Scientist: The target is an ABM domain-containing protein from Rhodobacterales.

Target sequence: MSKHVAEIVTFKLADGVSPADFTALMQRTEGFVRAQDGFVTRQLSQSEDGSWTDYVVWKDMATAQKVAQEFMQQDFTPEVMAAIAPDSASMRHEEVLWQMAP

Starting minibinder: PLADLLRLALNNPEALFFLFMMAFARAFRRYRRRNGASGSGGDSREDRREFRRMFREMQREFLRLVREAEEEAEEEEEEEAAQ

Co-folded model of the target and the binder:
Amino acid sequence: MSKHVAEIVTFKLADGVSPADFTALMQRTEGFVRAQDGFVTRQLSQSEDGSWTDYVVWKDMATAQKVAQEFMQQDFTPEVMAAIAPDSASMRHEEVLWQMAP
Amino acid sequence: PLADLLRLALNNPEALFFLFMMAFARAFRRYRRRNGASGSGGDSREDRREFRRMFREMQREFLRLVREAEEEAEEEEEEEAAQ
């Protein structure tokens, strides 16, 4: 009965952080995210204007809440947060009403 | 009351993200600007290193508070079960 939840983070990179370096940094979080029981899918993207989106789907909001707390405890988290331009970032959660895959 | 506010933030990913990212980064930039001995050209690598150091300190404080809140909740459950 619980609906999947999309967790959508948008941001710009801090000065001096290249897209390739940031992508590699975020790939260090893969094991942590993949290990979550409620993990469904994740993608990281960049628009032409330099804005980034980290789009994660969780099985429910309780999973998103648990992961947010645990994410703040990880050794990679200071590096991730330092790589993001601080006034540029936002996070929102949306109910997934329909999903399709190949 | 302070512990209650932290527990609310712990259960709200958006609030938690906002607290750490926005408030801390703004305080760090204000601190750097006031102490601007090295502000000559903005060494972004040094800024990120300092940000990481301060973030880890805040992270340790946050974890201590989370542990305390978990212990309080366990004690309350044990007290209720004993009644």
């Amino acid at each position: 009965m619980s609906k999947h939840v999309a967790e959508i983070v948008t941001f710009k990179l801090a000065d001096g952080v290249s897209p390739a370096d940031f992508t590699a940094l975020m790939q260090r979080t893969e094991g942590f995210v993949r290990a979550q029981d409620g993990f469904v899918t994740r993608q990281l993207s960049q628009s032409e204007d330099g804005s980034w989106t980290d789009y994660v789907v969780w099985k429910d909001m309780a999973t998103a809440q648990k992961v947010a707390q645990e994410f703040m405890q990880q050794d990679f988290t200071p590096e991730v947060m330092a790589a993001i331009a601080p006034d540029s970032a936002s996070m929102r959660h949306e109910e997934v009403l329909w999903q399709m895959a190949p | 009351p302070l512990a209650d506010l932290l527990r609310l933030a712990l259960n709200n990913p958006e609030a938690l993200f906002f607290l750490f990212m926005m408030a801390f980064a703004r305080a760090f930039r204000r601190y750097r600007r006031r102490n601007g001995a090295s502000g000559s050209g903005g060494d972004s690598r040094e800024d990120r290193r300092e940000f990481r150091r301060m973030f880890r300190e805040m992270q340790r404080e946050f974890l201590r508070l989370v542990r305390e809140a978990e212990e309080e909740a366990e004690e309350e459950e044990e007290e209720e079960a004993a009644q």

All structures and binding effects here are predictions from computer-modelled interfaces, not measurements.

The Q59L mutant and the starting design bind about equally: true or false?

Colleague: False; the mutant is predicted to bind far better. Gln59, in binder helix 3, hydrogen-bonds to the backbone of target Met72 and Gln74 and touches Pro78. Leucine instead rests against Met72 and Gln73. The binder shifts, losing helix 1 hydrogen bonds but bringing its Phe20, Phe24 and Phe51 against target Met81, Ala82 and Pro78, respectively. Better hydrophobic packing probably outweighs the lost bonds. Q59L is carried forward.

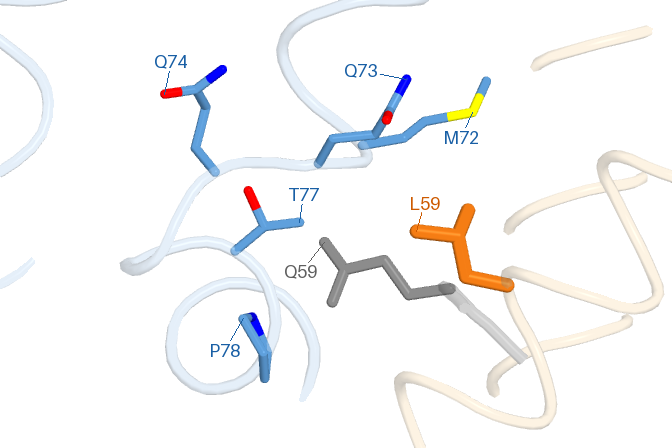
Q59L, with the old side chain gray, the new one orange, and target Met72, Gln73, Gln74, Thr77 and Pro78 blue. The close-ups each come from a single predicted structure, whose polar contacts are dashed; a bond that most other predictions lack is treated as absent in the text.

Scientist: What happens when the binder also carries F20L?

Colleague: Predicted binding deteriorates sharply. In helix 2, leucine still reaches target Met72 and Met81, as phenylalanine does, but several helix 3 contacts disappear. The larger, flat ring may fill the space between those methionines better.

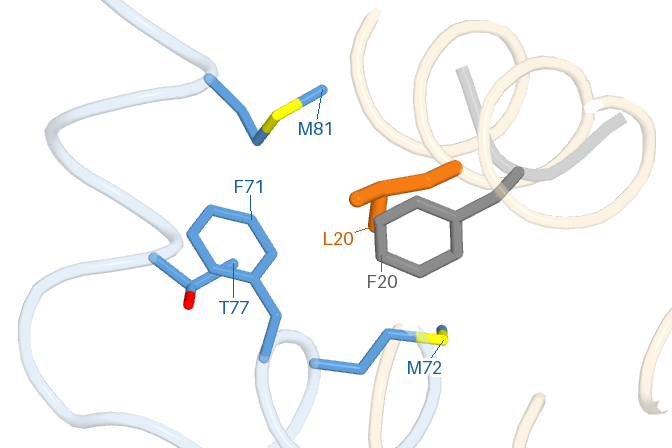
F20L beside target Phe71, Met72, Thr77 and Met81.

Scientist: Judge the R52T mutant: does binding drop?

Colleague: Yes, it is predicted to drop steeply. Arg52, in binder helix 3, forms a salt bridge with target Glu79 and a hydrogen bond to the Asp75 backbone. Short, uncharged threonine only touches target Pro78, so losing those polar links is a likely cause.

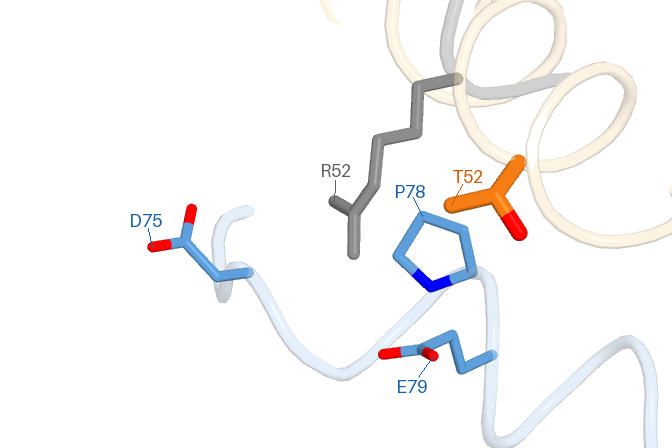
R52T beside target Asp75, Pro78 and Glu79.

Scientist: Does E70Q weaken or strengthen the association?

Colleague: Neither; modelled binding is about level with the best design so far. This helix 3 position makes no lasting target contact with either side chain, so its charge seems unimportant. The binder keeps Glu70.

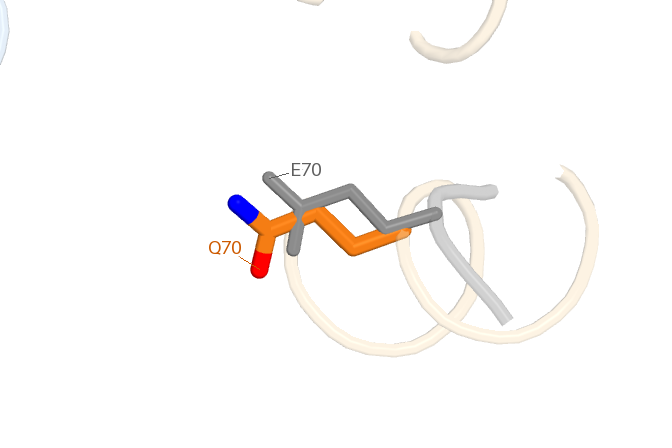
E70Q, with no target residue near enough to draw.

Scientist: Should I expect E14A to boost binding?

Colleague: No, expect a large decline. Glu14, in binder helix 2, lies against target Met91 and Arg92 and hydrogen-bonds to both the backbone and side chain of His93. The mutant cannot be placed reliably on the target, plausibly because alanine's methyl group cannot make those bonds.

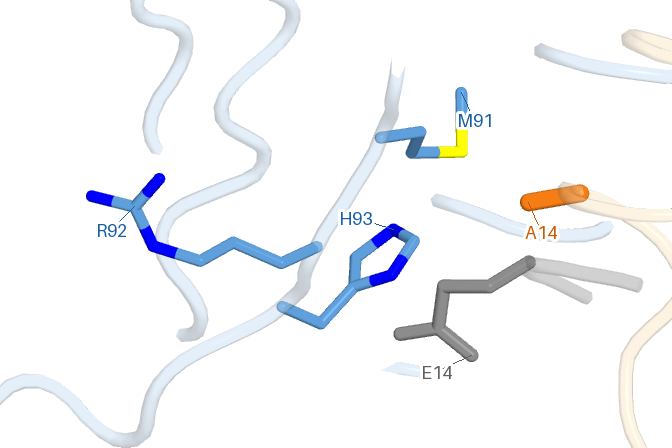
E14A laid onto the earlier pose, beside target Met91, Arg92 and His93.

Scientist: Suppose F24A is introduced. What happens to binding?

Colleague: Computed binding decreases greatly. Phe24, in binder helix 2, covers target Met81 and Ala82, whereas alanine has no consistent contact. Removing the ring probably leaves this nonpolar patch poorly covered.

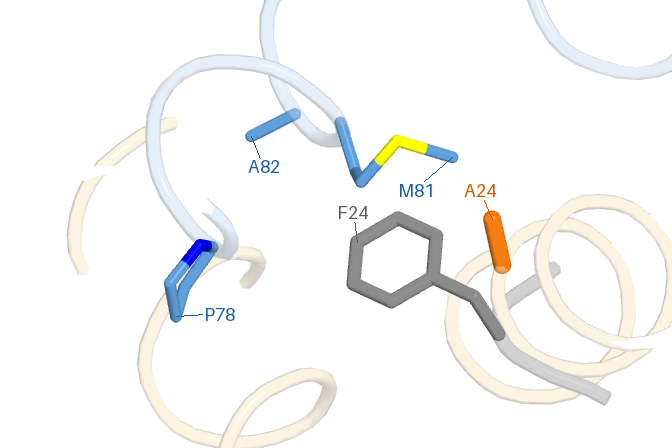
F24A beside target Pro78, Met81 and Ala82.

Scientist: True or false: the F17L mutant binds about as well as the best design so far?

Colleague: False; it is predicted to bind far worse. Phe17, in binder helix 2, lies across target Ala89, Ser90 and Met91. Leucine yields no dependable arrangement of the complex, suggesting that hydrophobicity alone is insufficient here.

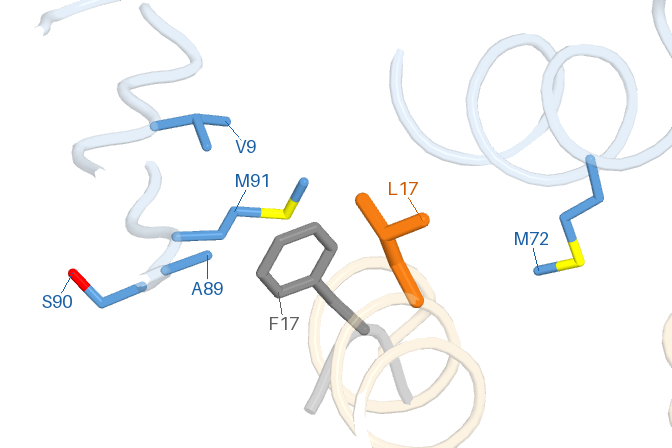
F17L laid onto the earlier pose, beside target Val9, Met72, Ala89, Ser90 and Met91.

Scientist: What happens to binding with F55L?

Colleague: It is expected to deteriorate badly. Phe55, in binder helix 3, sits against target Thr77 and Pro78. Leucine meets Met81 and Ala82 instead, the binder shifts, and its Arg52 loses the bond to target Asp75. The ring may hold this helix in register.

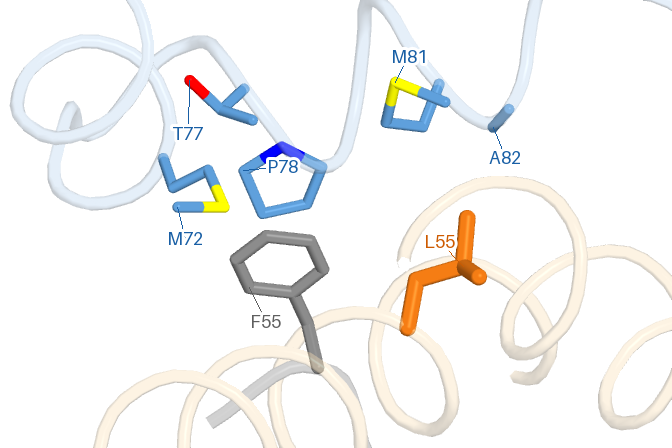
F55L beside target Met72, Thr77, Pro78, Met81 and Ala82.

Scientist: Consider L5Q: does binding drop?

Colleague: Yes, the predicted drop is large. Neither residue at this helix 1 position steadily touches the target, so direct contacts don't explain it. Elsewhere, binder Leu59 loses target Met72 and Gln73; perhaps polar glutamine disturbs how the binder's helices fit together.

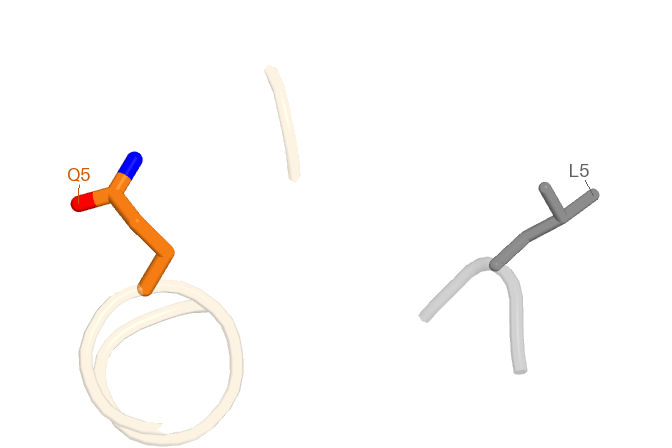
L5Q, with the old binder laid onto the new pose and no target residue near enough to draw.

Scientist: Does L59R strengthen or weaken the association?

Colleague: It greatly weakens the predicted association. Binder Leu59 nestles against target Met72 and Gln73, while the arginine mutant has no trustworthy placement. Since glutamine also fares worse than leucine, this site appears to prefer a nonpolar side chain.

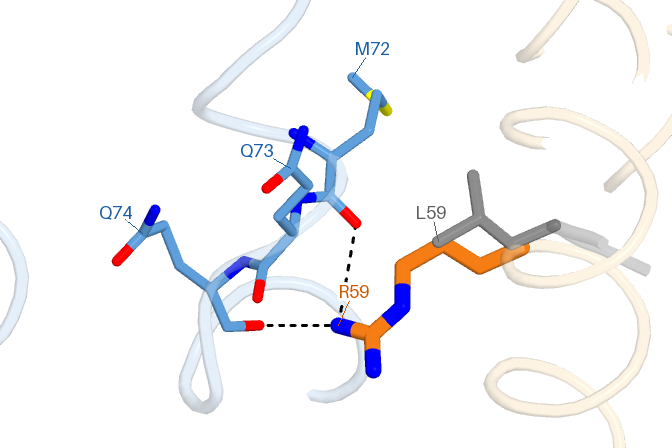
L59R beside target Met72, Gln73 and Gln74.

Scientist: Is L63G likely to boost binding?

Colleague: No, expect a steep decline. Leu63, in binder helix 3, only grazes target Met72 and Gln73, yet glycine leaves the binding geometry uncertain. Such light contact hardly explains that; flexible glycine may destabilize the helix or leave a gap within the binder.

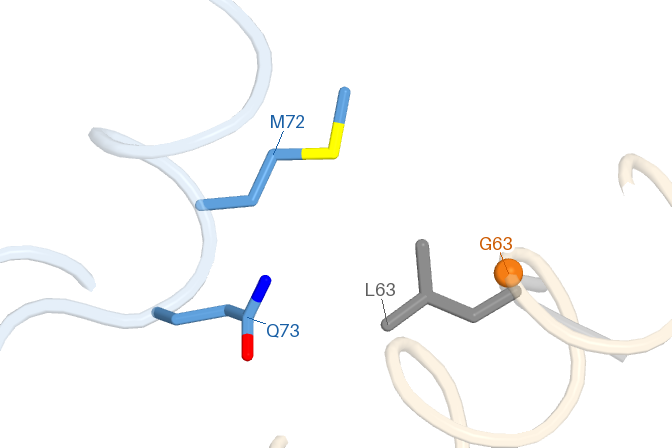
L63G laid onto the earlier pose, beside target Met72 and Gln73.

Scientist: If F20I is introduced, what happens?

Colleague: Predicted binding decreases sharply. Binder Phe20 contacts target Met72 and Met81, but isoleucine gives no convincing complex. As with leucine, a branched aliphatic side chain seems a poor replacement for the ring.

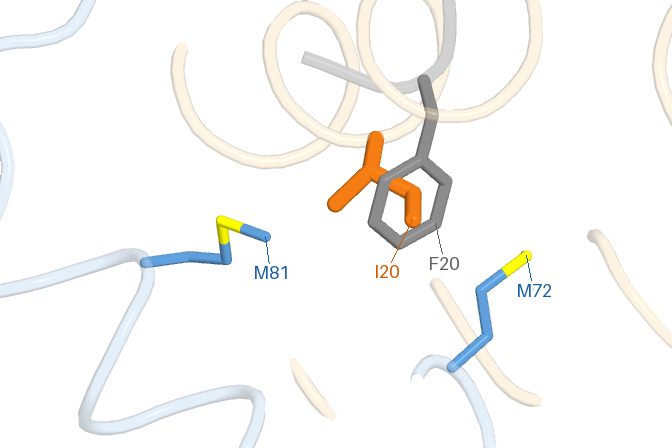
F20I beside target Met72 and Met81.

Scientist: The R52I mutant roughly matches the best design so far: true or false?

Colleague: False; its computed binding is far worse. Arginine's links to target Asp75 and Glu79 give way to packing against Pro78, Glu79 and Ala82, and the binder moves. Together with threonine, this suggests that packing cannot replace arginine's reach and charge.

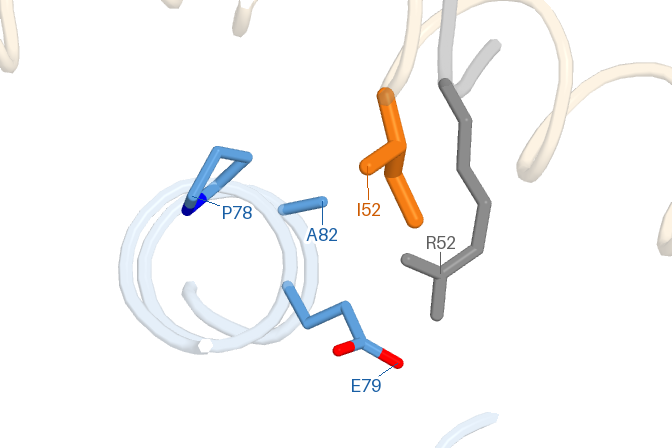
R52I, with the old binder laid onto the new pose, beside target Pro78, Glu79 and Ala82.

Scientist: What happens when the binder carries F51Y?

Colleague: Modelled binding deteriorates severely. Phe51, in binder helix 3, presses against target Pro78 and Ala82; with tyrosine, the binder's position is unresolved. The added hydroxyl may lack room or a hydrogen-bond partner on this nonpolar surface.

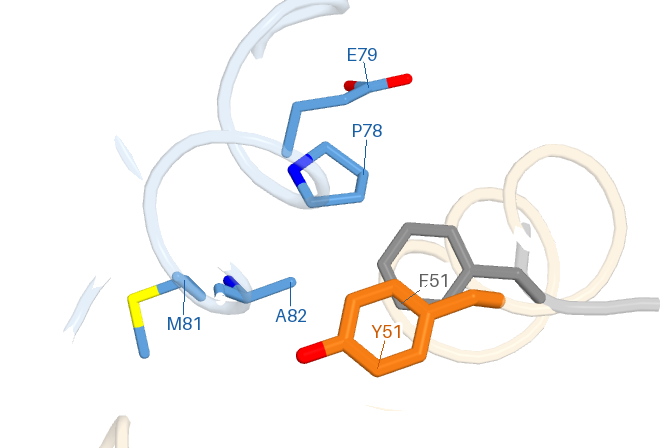
F51Y laid onto the earlier pose, beside target Pro78, Glu79, Met81 and Ala82.

Scientist: Judge F17I: does binding fall?

Colleague: Yes, it is predicted to fall a long way. No reliable complex emerges to show isoleucine replacing the ring against target Ala89, Ser90 and Met91. Like leucine, it lacks the broad, flat face that this surface seems to need.

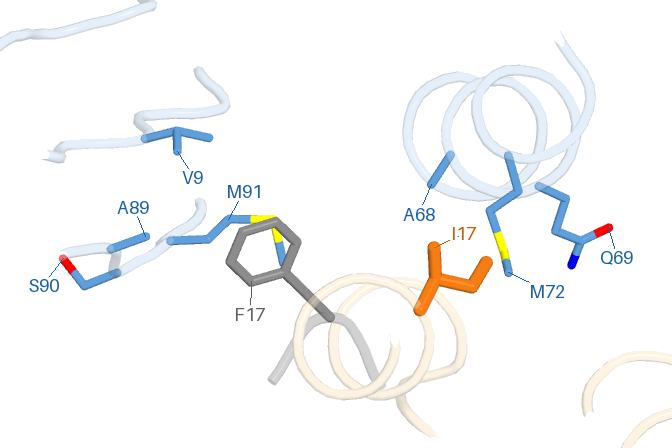
F17I among target residues including Val9, Met72, Ala89, Ser90 and Met91.

Scientist: Does F17A weaken or strengthen the association?

Colleague: It is expected to weaken it greatly. The binder's placement is again doubtful, and alanine is presumably too small to span target Ala89 through Met91 as phenylalanine does.

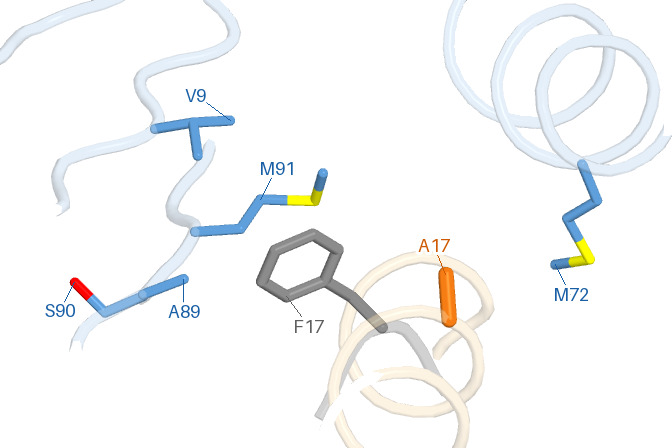
F17A laid onto the earlier pose, beside target Val9, Met72, Ala89, Ser90 and Met91.

Scientist: Should I expect a boost from F24Y?

Colleague: No, expect much weaker binding. Binder Phe24 rests on target Met81 and Ala82, and the tyrosine mutant has no well-defined fit. Alanine removes bulk while tyrosine adds a hydroxyl, so both size and nonpolar character probably matter.

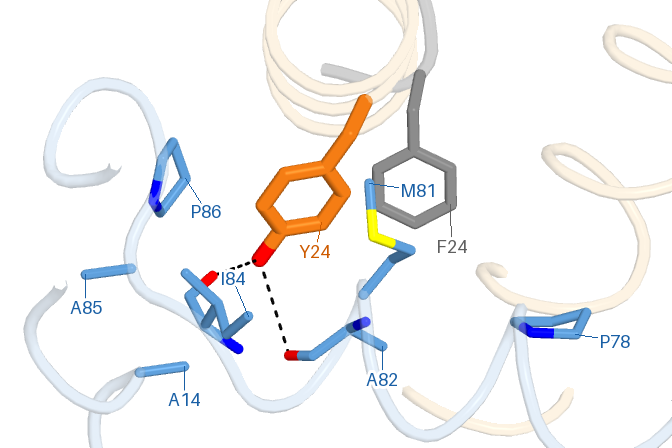
F24Y among target residues including Pro78, Met81, Ala82, Ile84 and Pro86.

Scientist: Suppose the substitution is V66L. What happens to binding?

Colleague: Predicted binding increases. Neither valine nor leucine at this helix 3 position keeps contact with the target, so the effect looks indirect. Binder Ala9, Leu10 and Asn12 gain backbone hydrogen bonds with target Gln65. Leucine favors helices more than valine does and may adjust the binder's internal packing. V66L joins Q59L in the best design so far.

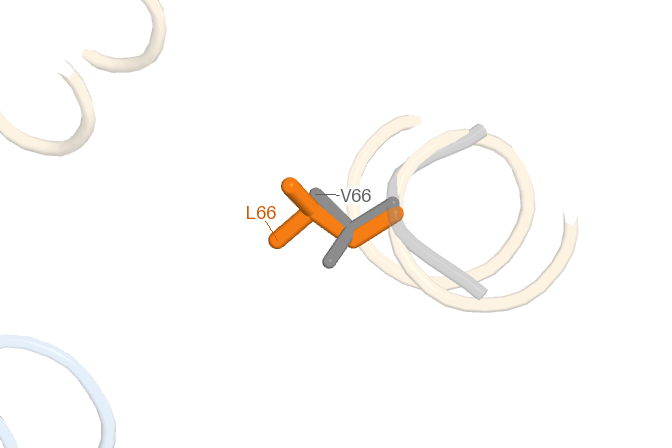
V66L, with no target residue near enough to draw.

Scientist: True or false: with Leu66 in the binder, F20I leaves binding about the same?

Colleague: False; predicted binding is far worse. Isoleucine keeps the contact with target Met72 but loses Met81, and the newly gained bonds to target Gln65 disappear. Again, the ring seems better suited to bridging the methionines.

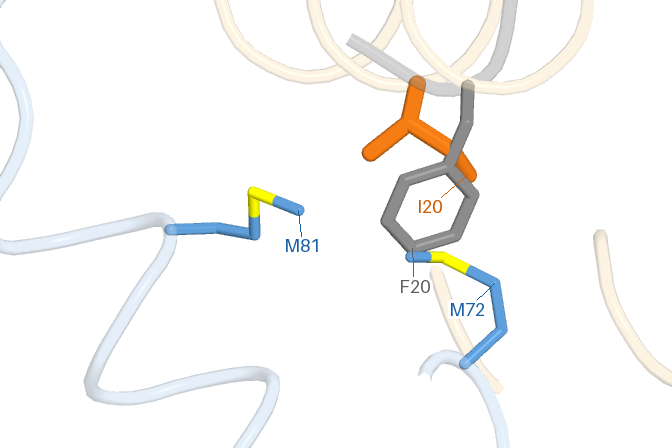
F20I next to target Met72 and Met81.

Scientist: Which design is best overall?

Colleague: Q59L/V66L, which is predicted to bind far better than the starting design and has a confidently modelled interface.

Final sequence: PLADLLRLALNNPEALFFLFMMAFARAFRRYRRRNGASGSGGDSREDRREFRRMFREMLREFLRLLREAEEEAEEEEEEEAAQ

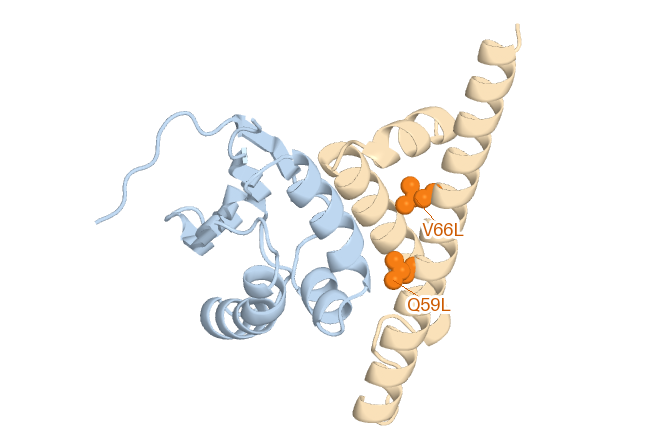
The final complex, with the target pale blue, the binder pale orange and the Q59L/V66L side chains as orange spheres.

Scientist: What does this target want from a binder?

Colleague: The predictions favor a hydrophobic face with polar anchors. On binder helix 2, Phe17 covers target Val9 and Ala89 through Met91, Phe20 bridges Met72 and Met81, and Phe24 meets Met81. On helix 3, Phe51 and Phe55 gather around target Pro78, while nonpolar Leu59 suits target Met72 and Gln73. The anchors are binder Glu14, bonding to target His93, and binder Arg52, reaching the target's Asp75 backbone, along with backbone hydrogen bonds to target Gln65. Leucine is also favored at binder positions 5, 63 and 66, probably for structural support.

The predictions argue against smaller aliphatic residues at binder positions 17, 20, 24 and 55, tyrosine at 24 or 51, glutamine or arginine at 59, and short, uncharged replacements for Glu14 or Arg52.